A largely β-sheet surface poses a mixed chemical problem: aliphatic and aromatic side chains lie among lysines and glutamates, and a binder has to cover the greasy parts while accommodating the charges. Here that surface belonged to elongation factor 1-beta from a Thermoproteota archaeon, and the binder was a 122-residue nanobody. All structures and outcomes were computed, and none was confirmed by experiment.

Target sequence: MGKVIVVAKVLPSDLSINLENLYQEVKSNLPENIELKGYKIEPVAFGLNSLKLFFAIPDNLEGGTSKIEEFLMKIKGIEQVEIEFISLL

Starting nanobody: QVQLVESGGGLVQAGGSLRLSCAASGSTSSIALRGWYRQAPGKQRELVAVIVLGLVPYYADSVEGRSTISSDNAKNTVYLQLSSLKPEDTAVYYCNAQWSGPGSPYGSIRYWGQGTQVTVSS

Computed backbone of the complex, before any changes:
């Protein structure tokens, strides 16, 4: 059974949102069969940071990367989700 | 245009260790994933280890606990430390780099080195 690595970039809905707390919210609410392998906080522009999330999912997961996007968009404080990289290992 | 050059392969006794290196040159700024695959005689190429954005490692089950992948961004080089080597680890080890193509995160562009032989004797 293969694994798919997915890198998602998350932008917060407000500059006051603490991205470390946002990461913890994501981690605490992970759907079944989705692993969160790590994260990184990166500057994007004047005072705005992004949260990059590193997921691993089975290659036969129903919905694929769309399941990750749908999950993230339900998290309060997330304004935008972009899938930056996908690789079947 | 990325060139990958492996080094560090060779003959080692079972239980021993090796460190493989892969230097990258060319247009490397957009590399999302670097790593190693291997191919034993008569078998298909298989994953060994990858590191995503120089930060997050992922290991095949067969080498987890016996390998460490790391990167040195200043040298554009990734390393694979293999320990507790077994005859079953005998293979050609290929360096790999992947990134998204223009306009899409899907269908990663993949580059391969020429391979370095690792032979583990009993």
């Amino acid at each position: 059974m293969g694994k798919v690595i997915v890198v998602a970039k998350v932008l917060p809905s407000d500059l006051s949102i603490n991205l470390e707390n946002l990461y913890q919210e994501v981690k605490s609410n992970l759907p079944e069969n989705i692993e969160l392998k790590g994260y990184k906080i990166e500057p994007v522009a004047f005072g705005l940071n992004s949260l990059k999330l590193f997921f691993a999912i089975p290659d036969n997961l129903e919905g694929g990367t769309s399941k990750i996007e749908e999950f993230l968009m339900k998290i309060k404080g997330i304004e935008q989700v972009e899938i930056e990289f996908i690789s079947l290992l | 245009q990325v060139q990958l050059v492996e080094s560090g392969g060779g003959l080692v006794q079972a239980g021993g260790s090796l460190r493989l290196s892969c230097a990258a040159s060319g247009s490397t700024s957009s590399i999302a994933l670097r790593g190693w695959y291997r191919q034993a005689p008569g078998k298909q190429r298989e994953l060994v280890a990858v590191i995503v954005l120089g930060l997050v490692p992922y290991y095949a089950d067969s080498v987890e606990g016996r390998s460490t992948i790391s990167s040195d961004n200043a040298k554009n080089t990734v390393y694979l430390q293999l320990s507790s080597l077994k005859p079953e680890d005998t293979a050609v080890y290929y360096c790999n780099a992947q990134w998204s193509g223009p306009g899409s995160p899907y269908g990663s562009i993949r580059y391969w080195g020429q391979g370095t032989q690792v032979t583990v004797s009993s």

Residues are numbered sequentially along each chain, without an antibody numbering scheme. Each mutant was made from the current lead and compared with it, beginning with the starting nanobody.

## Mutant 1: Y58S

Y58S was predicted to bind worse. The CDR2 tyrosine had rested against target K3 and L89, whereas serine only grazed target K37. The short side chain probably could not span the gap that the ring had filled.

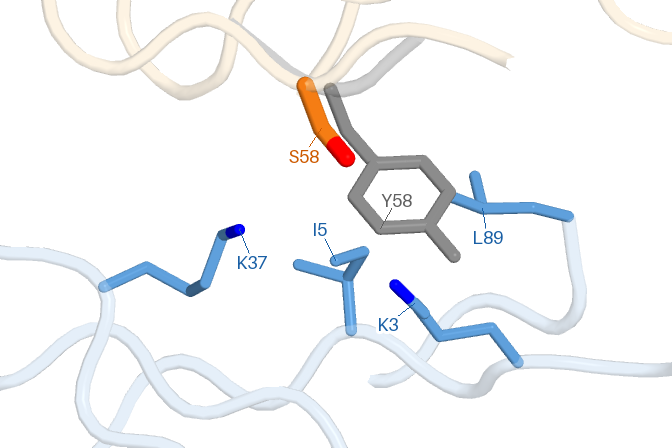
Y58S near target K3, I5, K37 and L89, with the old side chain in gray, the new one in orange and target residues in blue. Here and below, any dashes link polar atoms that lie close in one sampled model; some don't hold up in repeat predictions, and the text doesn't count them.

## Mutant 2: A32I

A32I, in CDR1, was predicted to be tolerated, with essentially no change. Isoleucine met target F85 just as alanine had, and binder P105 also reached that ring. The extra carbon brought no evident benefit, and alanine stayed.

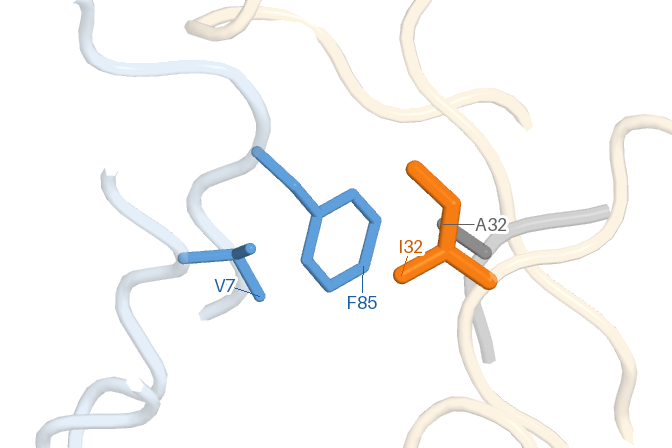
A32I beside target V7 and F85.

## Mutant 3: V52G+Y58L+Y106M

V52G+Y58L+Y106M was predicted to bind far worse, and the complex could no longer be modelled with confidence. Binder V52 had covered target I5 and F54, Y58 had covered target K3 and L89, and Y106 had lain on target I86. Trimming so much nonpolar surface may have been too costly, but the blame could not be divided among the edits.

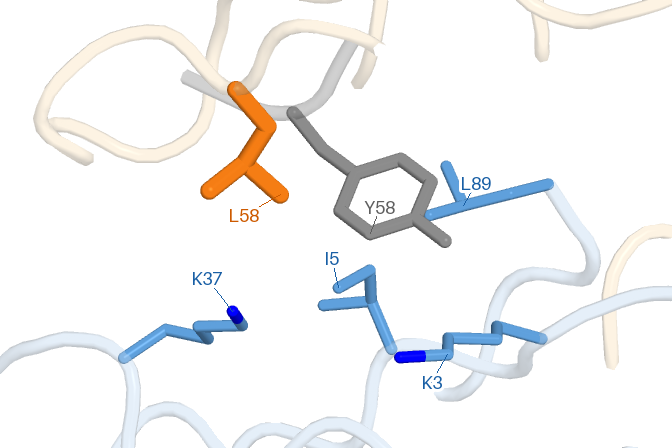
The Y58L edit with target K3, I5, K37 and L89.

## Mutant 4: Q98E

Q98E was predicted to bind better. This CDR3 residue kept its hydrogen bond to target S87 and now also leaned on target F85. A carboxylate is a stronger acceptor than an amide, which may have suited the serine hydroxyl. The mutant became the current lead.

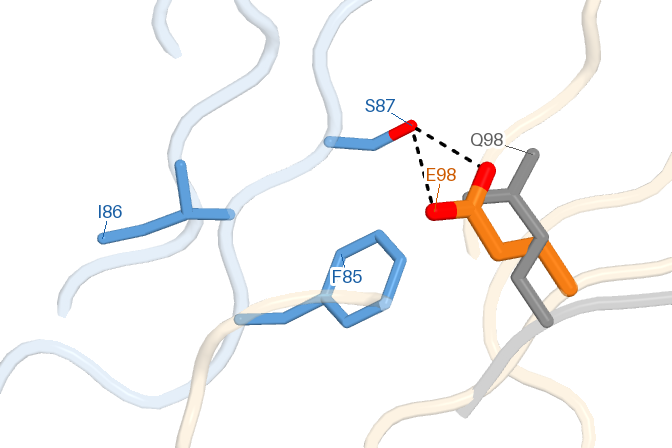
Q98E alongside target F85, I86 and S87.

## Mutant 5: R110V

R110V was predicted to be damaging. The CDR3 arginine had donated a hydrogen bond to the backbone of target L88, while valine, short and without a side-chain donor, made no lasting contact. A new hydrogen bond from binder S100 to the backbone of target E84 apparently did not compensate.

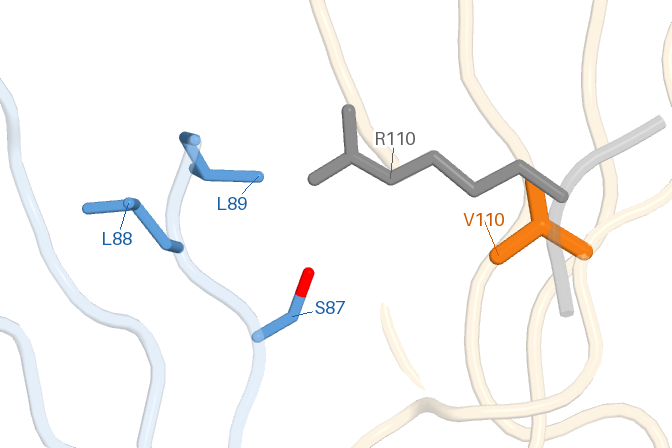
R110V near target S87, L88 and L89.

## Mutant 6: Y106D

With Y106D, the nanobody was predicted to bind worse. The CDR3 ring had lain against target I86, which aspartate hardly reached. Binder P105 also lost target I83, although binder S100 gained F85. A small, charged group was probably a poor cover for isoleucine.

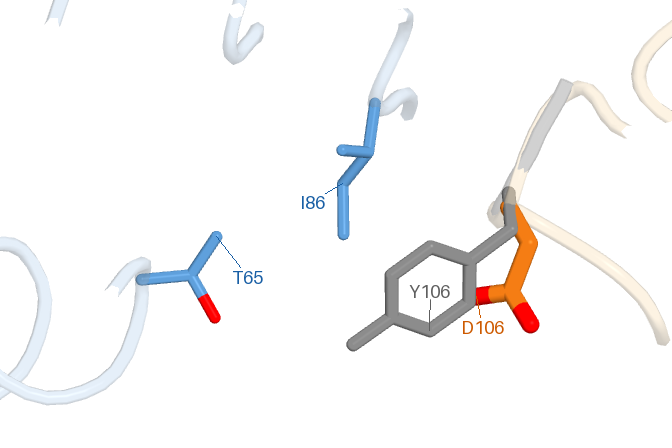
Y106D with target T65 and I86.

## Mutant 7: Y58N

Y58N was also predicted to bind worse. In the current lead, the tyrosine spread across target K3, I5, K37, A56 and L89. Asparagine merely brushed I5, K37 and L89, suggesting that a small polar group could not replace the broad ring.

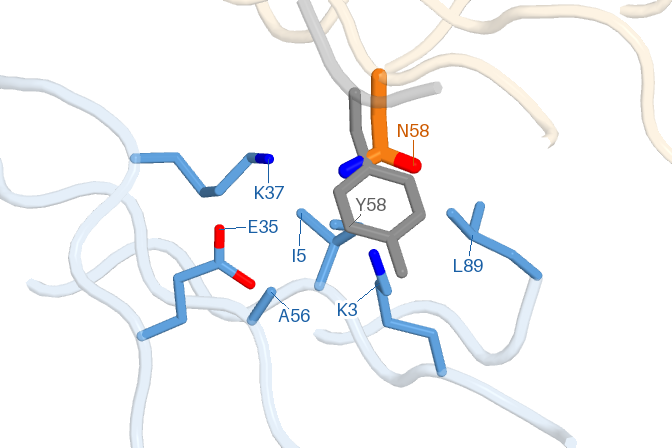
Y58N among target K3, I5, E35, K37, A56 and L89.

## Mutant 8: L55F

The CDR2 edit L55F was predicted to be damaging. Leucine had contacted target K40, and phenylalanine extended over target V7, G38, Y39, K40, K52 and F54. However, binder L53 lost target F54, and binder V56 lost both K37 and F54. The ring seemed to win its contacts by displacing its neighbours.

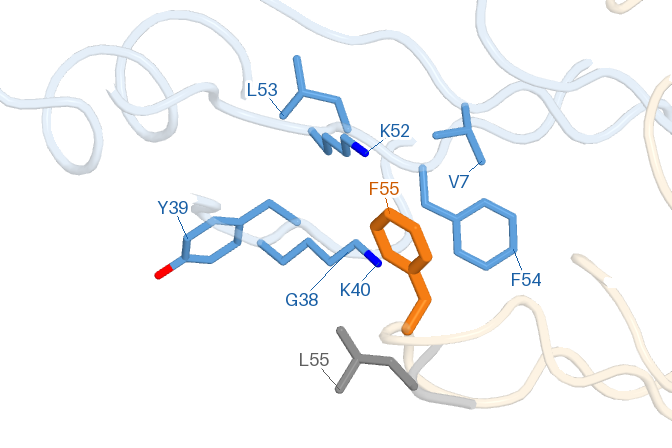
L55F against target V7, G38, Y39, K40, K52 and F54.

## Mutant 9: L53K

L53K was predicted to bind worse. The CDR2 leucine had sat on target F54, and lysine found no stable partner. Besides losing that packing, the edit put a positive charge on a loop facing several target lysines, which may have been unfavorable.

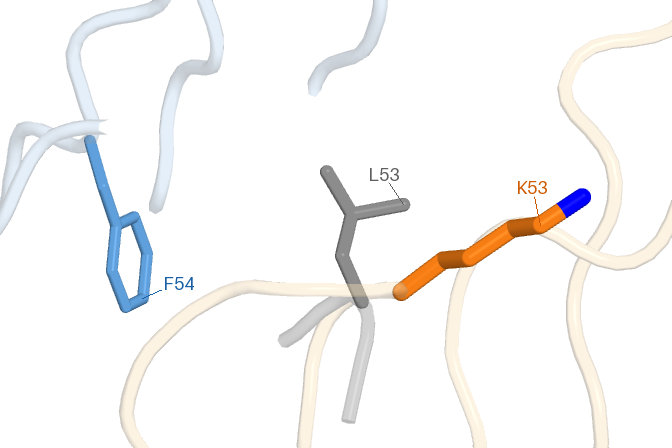
L53K near target F54.

## Mutant 10: Y58L

On its own, Y58L was predicted to be damaging. Leucine retained target I5 and K37 but gave up K3, A56 and L89. Binder L47 also lost target L89, and binder R110 lost its hydrogen bond to the target L88 backbone. Taken with serine and asparagine, this suggested that the position needed tyrosine's reach and flat face, and that hydrophobicity alone was insufficient.

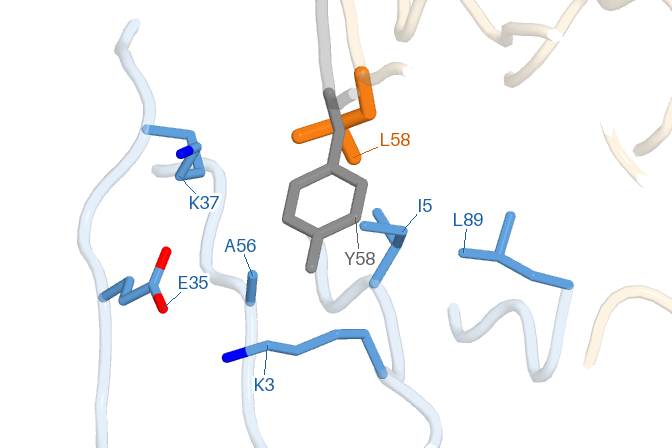
Y58L among target K3, I5, E35, K37, A56 and L89.

## Mutant 11: A32L

A32L was predicted to bind worse. Leucine touched target F85, as alanine had, so the contacts did not explain the decline.

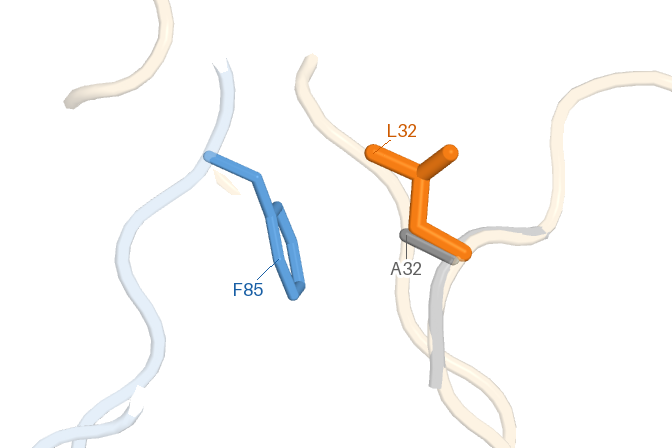
A32L beside target F85.

## Mutant 12: A32I

Repeated on the current lead, which now carried E98, A32I was predicted to be damaging. Contact with target F85 persisted, and binder S100 gained a hydrogen bond to the target E84 backbone. Neither explained the result, but the earlier tolerance evidently did not carry over to this background.

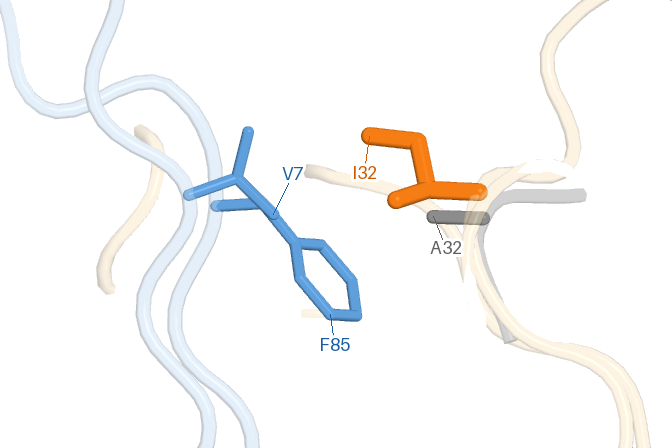
A32I in the E98 background, with target V7 and F85.

## Mutant 13: V50W

V50W was predicted to bind far worse. The CDR2 valine had nestled against target L89, and with tryptophan no reliable binding arrangement emerged. The indole was probably too large for the space beside the target's last residue.

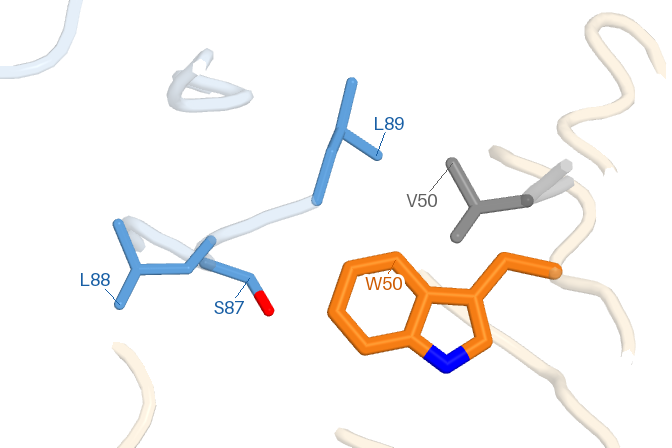
V50W near target S87, L88 and L89.

## Mutant 14: S100K

S100K was predicted to be advantageous. The CDR3 serine had only skimmed target E84 and F85, whereas lysine lay against F85, plausibly using its methylene chain as a nonpolar surface. No salt bridge to E84 appeared. Elsewhere, binder V52 gained target F85, binder L53 gained target V7, and binder R110 added a hydrogen bond to target S87. This became the current lead, carrying Q98E+S100K.

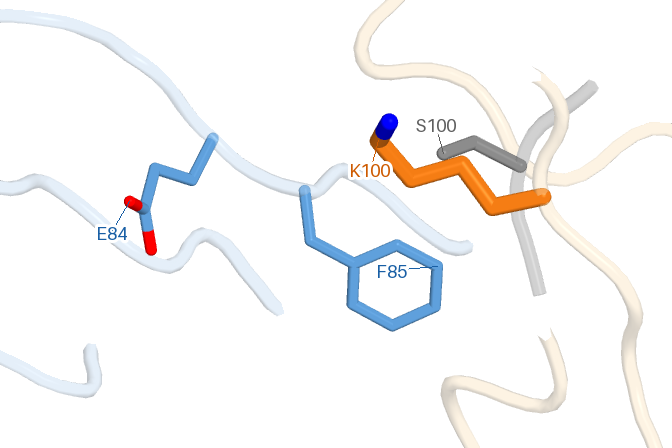
S100K beside target E84 and F85.

## Mutant 15: L33Y+V56L+K100Y

The combination L33Y+V56L+K100Y was predicted to be severely damaging and gave no dependable model of the complex. Binder L33 and K100 had both rested on target F85, and V56 on target K37, G38 and F54. Every replacement was bulkier, so crowding was plausible, though no single edit could be held responsible.

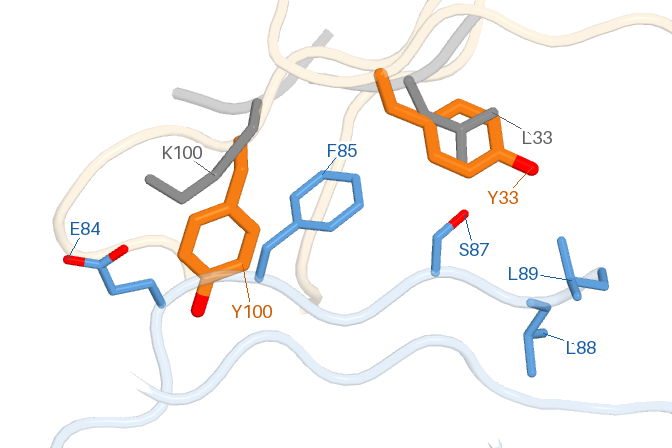
The L33Y and K100Y edits with target E84, F85, S87, L88 and L89.

## Mutant 16: V50L

V50L was predicted to bind far worse. Leucine scarcely touched target L89, which valine had packed against. Binder L47 lost L89 too, and binder V52 lost target I5 and F85. A new backbone hydrogen bond from binder L53 to target K40 and contact between binder E98 and target F85 did not make up for this. Even a slightly longer, differently branched side chain appeared to unsettle the surrounding fit.

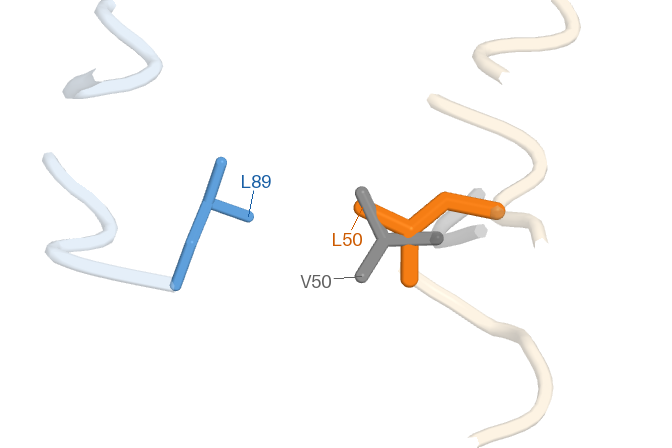
V50L beside target L89.

## Mutant 17: L33I+V50Y+L55G

L33I+V50Y+L55G was predicted to bind much worse, leaving the nanobody's placement uncertain. The original residues had contacted target F85 (binder L33), L89 (binder V50), and K40 and F54 (binder L55). The result was consistent with the other enlargements of V50, but the accompanying edits could also have contributed.

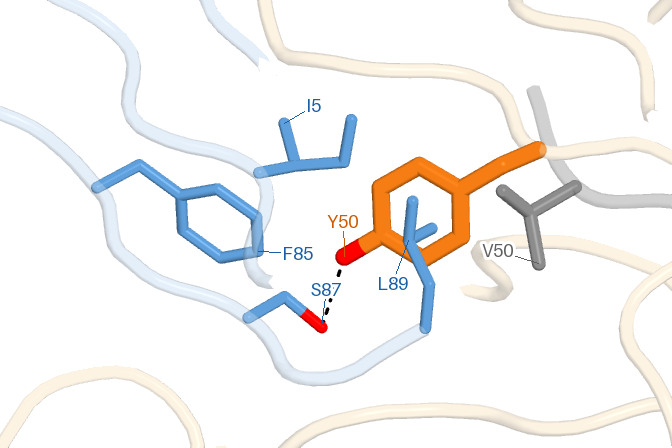
The V50Y edit with target I5, F85, S87 and L89.

## Mutant 18: W99G

W99G was predicted to be damaging. Neither residue at this CDR3 position held a steady contact with the target, yet binder L47 lost target L89, binder V52 lost target F85, and binder L53 lost target V7. Tryptophan may have supported the loop from within, with glycine leaving it more flexible.

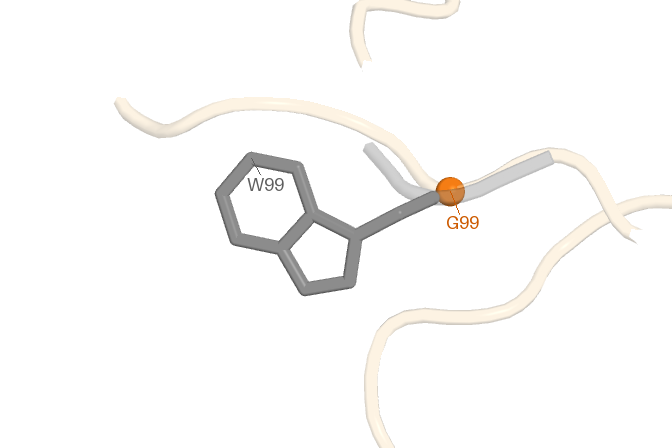
W99G, with no target residue close enough to be drawn.

## Mutant 19: S30G+L53E+I109Y

S30G+L53E+I109Y was predicted to bind better. Binder positions 30 (CDR1) and 109 (CDR3) had no steady target contact before or after. At position 53, leucine had covered target V7 and F54. Glutamate kept F54 and formed a salt bridge with target K52, although it also sat near the like charges of target E42 and E84.

Binder E98 gained packing on target F85, and binder Y106 gained a hydrogen bond to target T65. Binder V52 lost F85, and binder G107 lost a backbone hydrogen bond with target I86. The salt bridge was an appealing explanation, especially given L53K, but no edit was isolated. All three were carried forward.

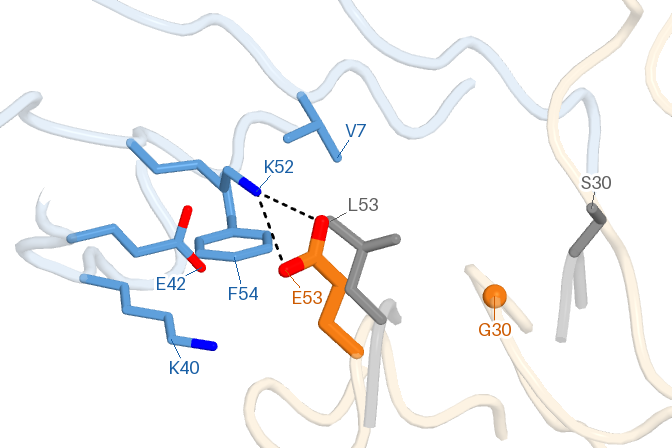
The L53E and S30G edits with target V7, K40, E42, K52 and F54.

## The resulting design

The best design overall carried S30G+L53E+Q98E+S100K+I109Y. It was predicted to bind far better than the starting nanobody, and its interface was modelled with confidence.

Final nanobody: QVQLVESGGGLVQAGGSLRLSCAASGSTSGIALRGWYRQAPGKQRELVAVIVEGLVPYYADSVEGRSTISSDNAKNTVYLQLSSLKPEDTAVYYCNAEWKGPGSPYGSYRYWGQGTQVTVSS

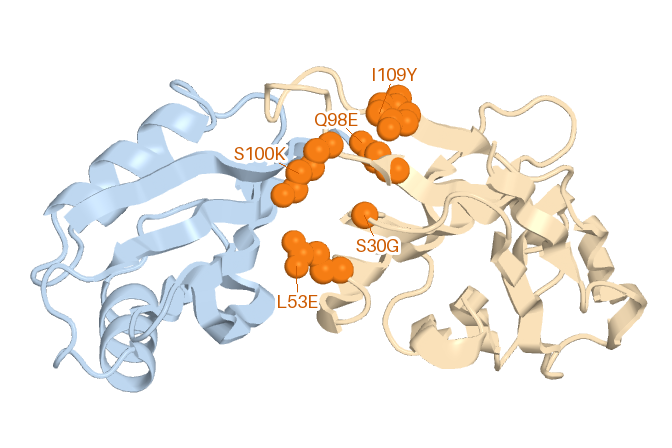
The final complex, with the target in pale blue, the binder in pale orange and the side chains that differ from the start as orange spheres.

## What the predictions favored

The predictions favored close nonpolar cover of target F54, F85 and L89. Binder V52 and V56 lay on F54, while A32, L33, E98, K100 and P105 surrounded F85. Target L89 was enclosed by framework Y37 and L47 together with binder V50 and Y58. Compact side chains suited binder positions 32 and 50, leucine did better than phenylalanine at 55, and broad tyrosine rings were preferred at 58 and 106.

Along the target's final strand, the favored polar partners were binder E98 for S87 and binder R110 for S87 and the L88 backbone, while binder P105 paired its backbone with target I86. A long lysine did better than serine at binder position 100. Glutamate at binder position 53, facing target K52, belonged to the best design, though it was never tested alone.

The changes to avoid were enlarging binder V50 or A32, crowding CDR2 with a ring at 55, shrinking Y58 or Y106, placing lysine at 53, and removing the R110 donor. Binder W99 also appeared worth keeping, despite having no steady contact with the target.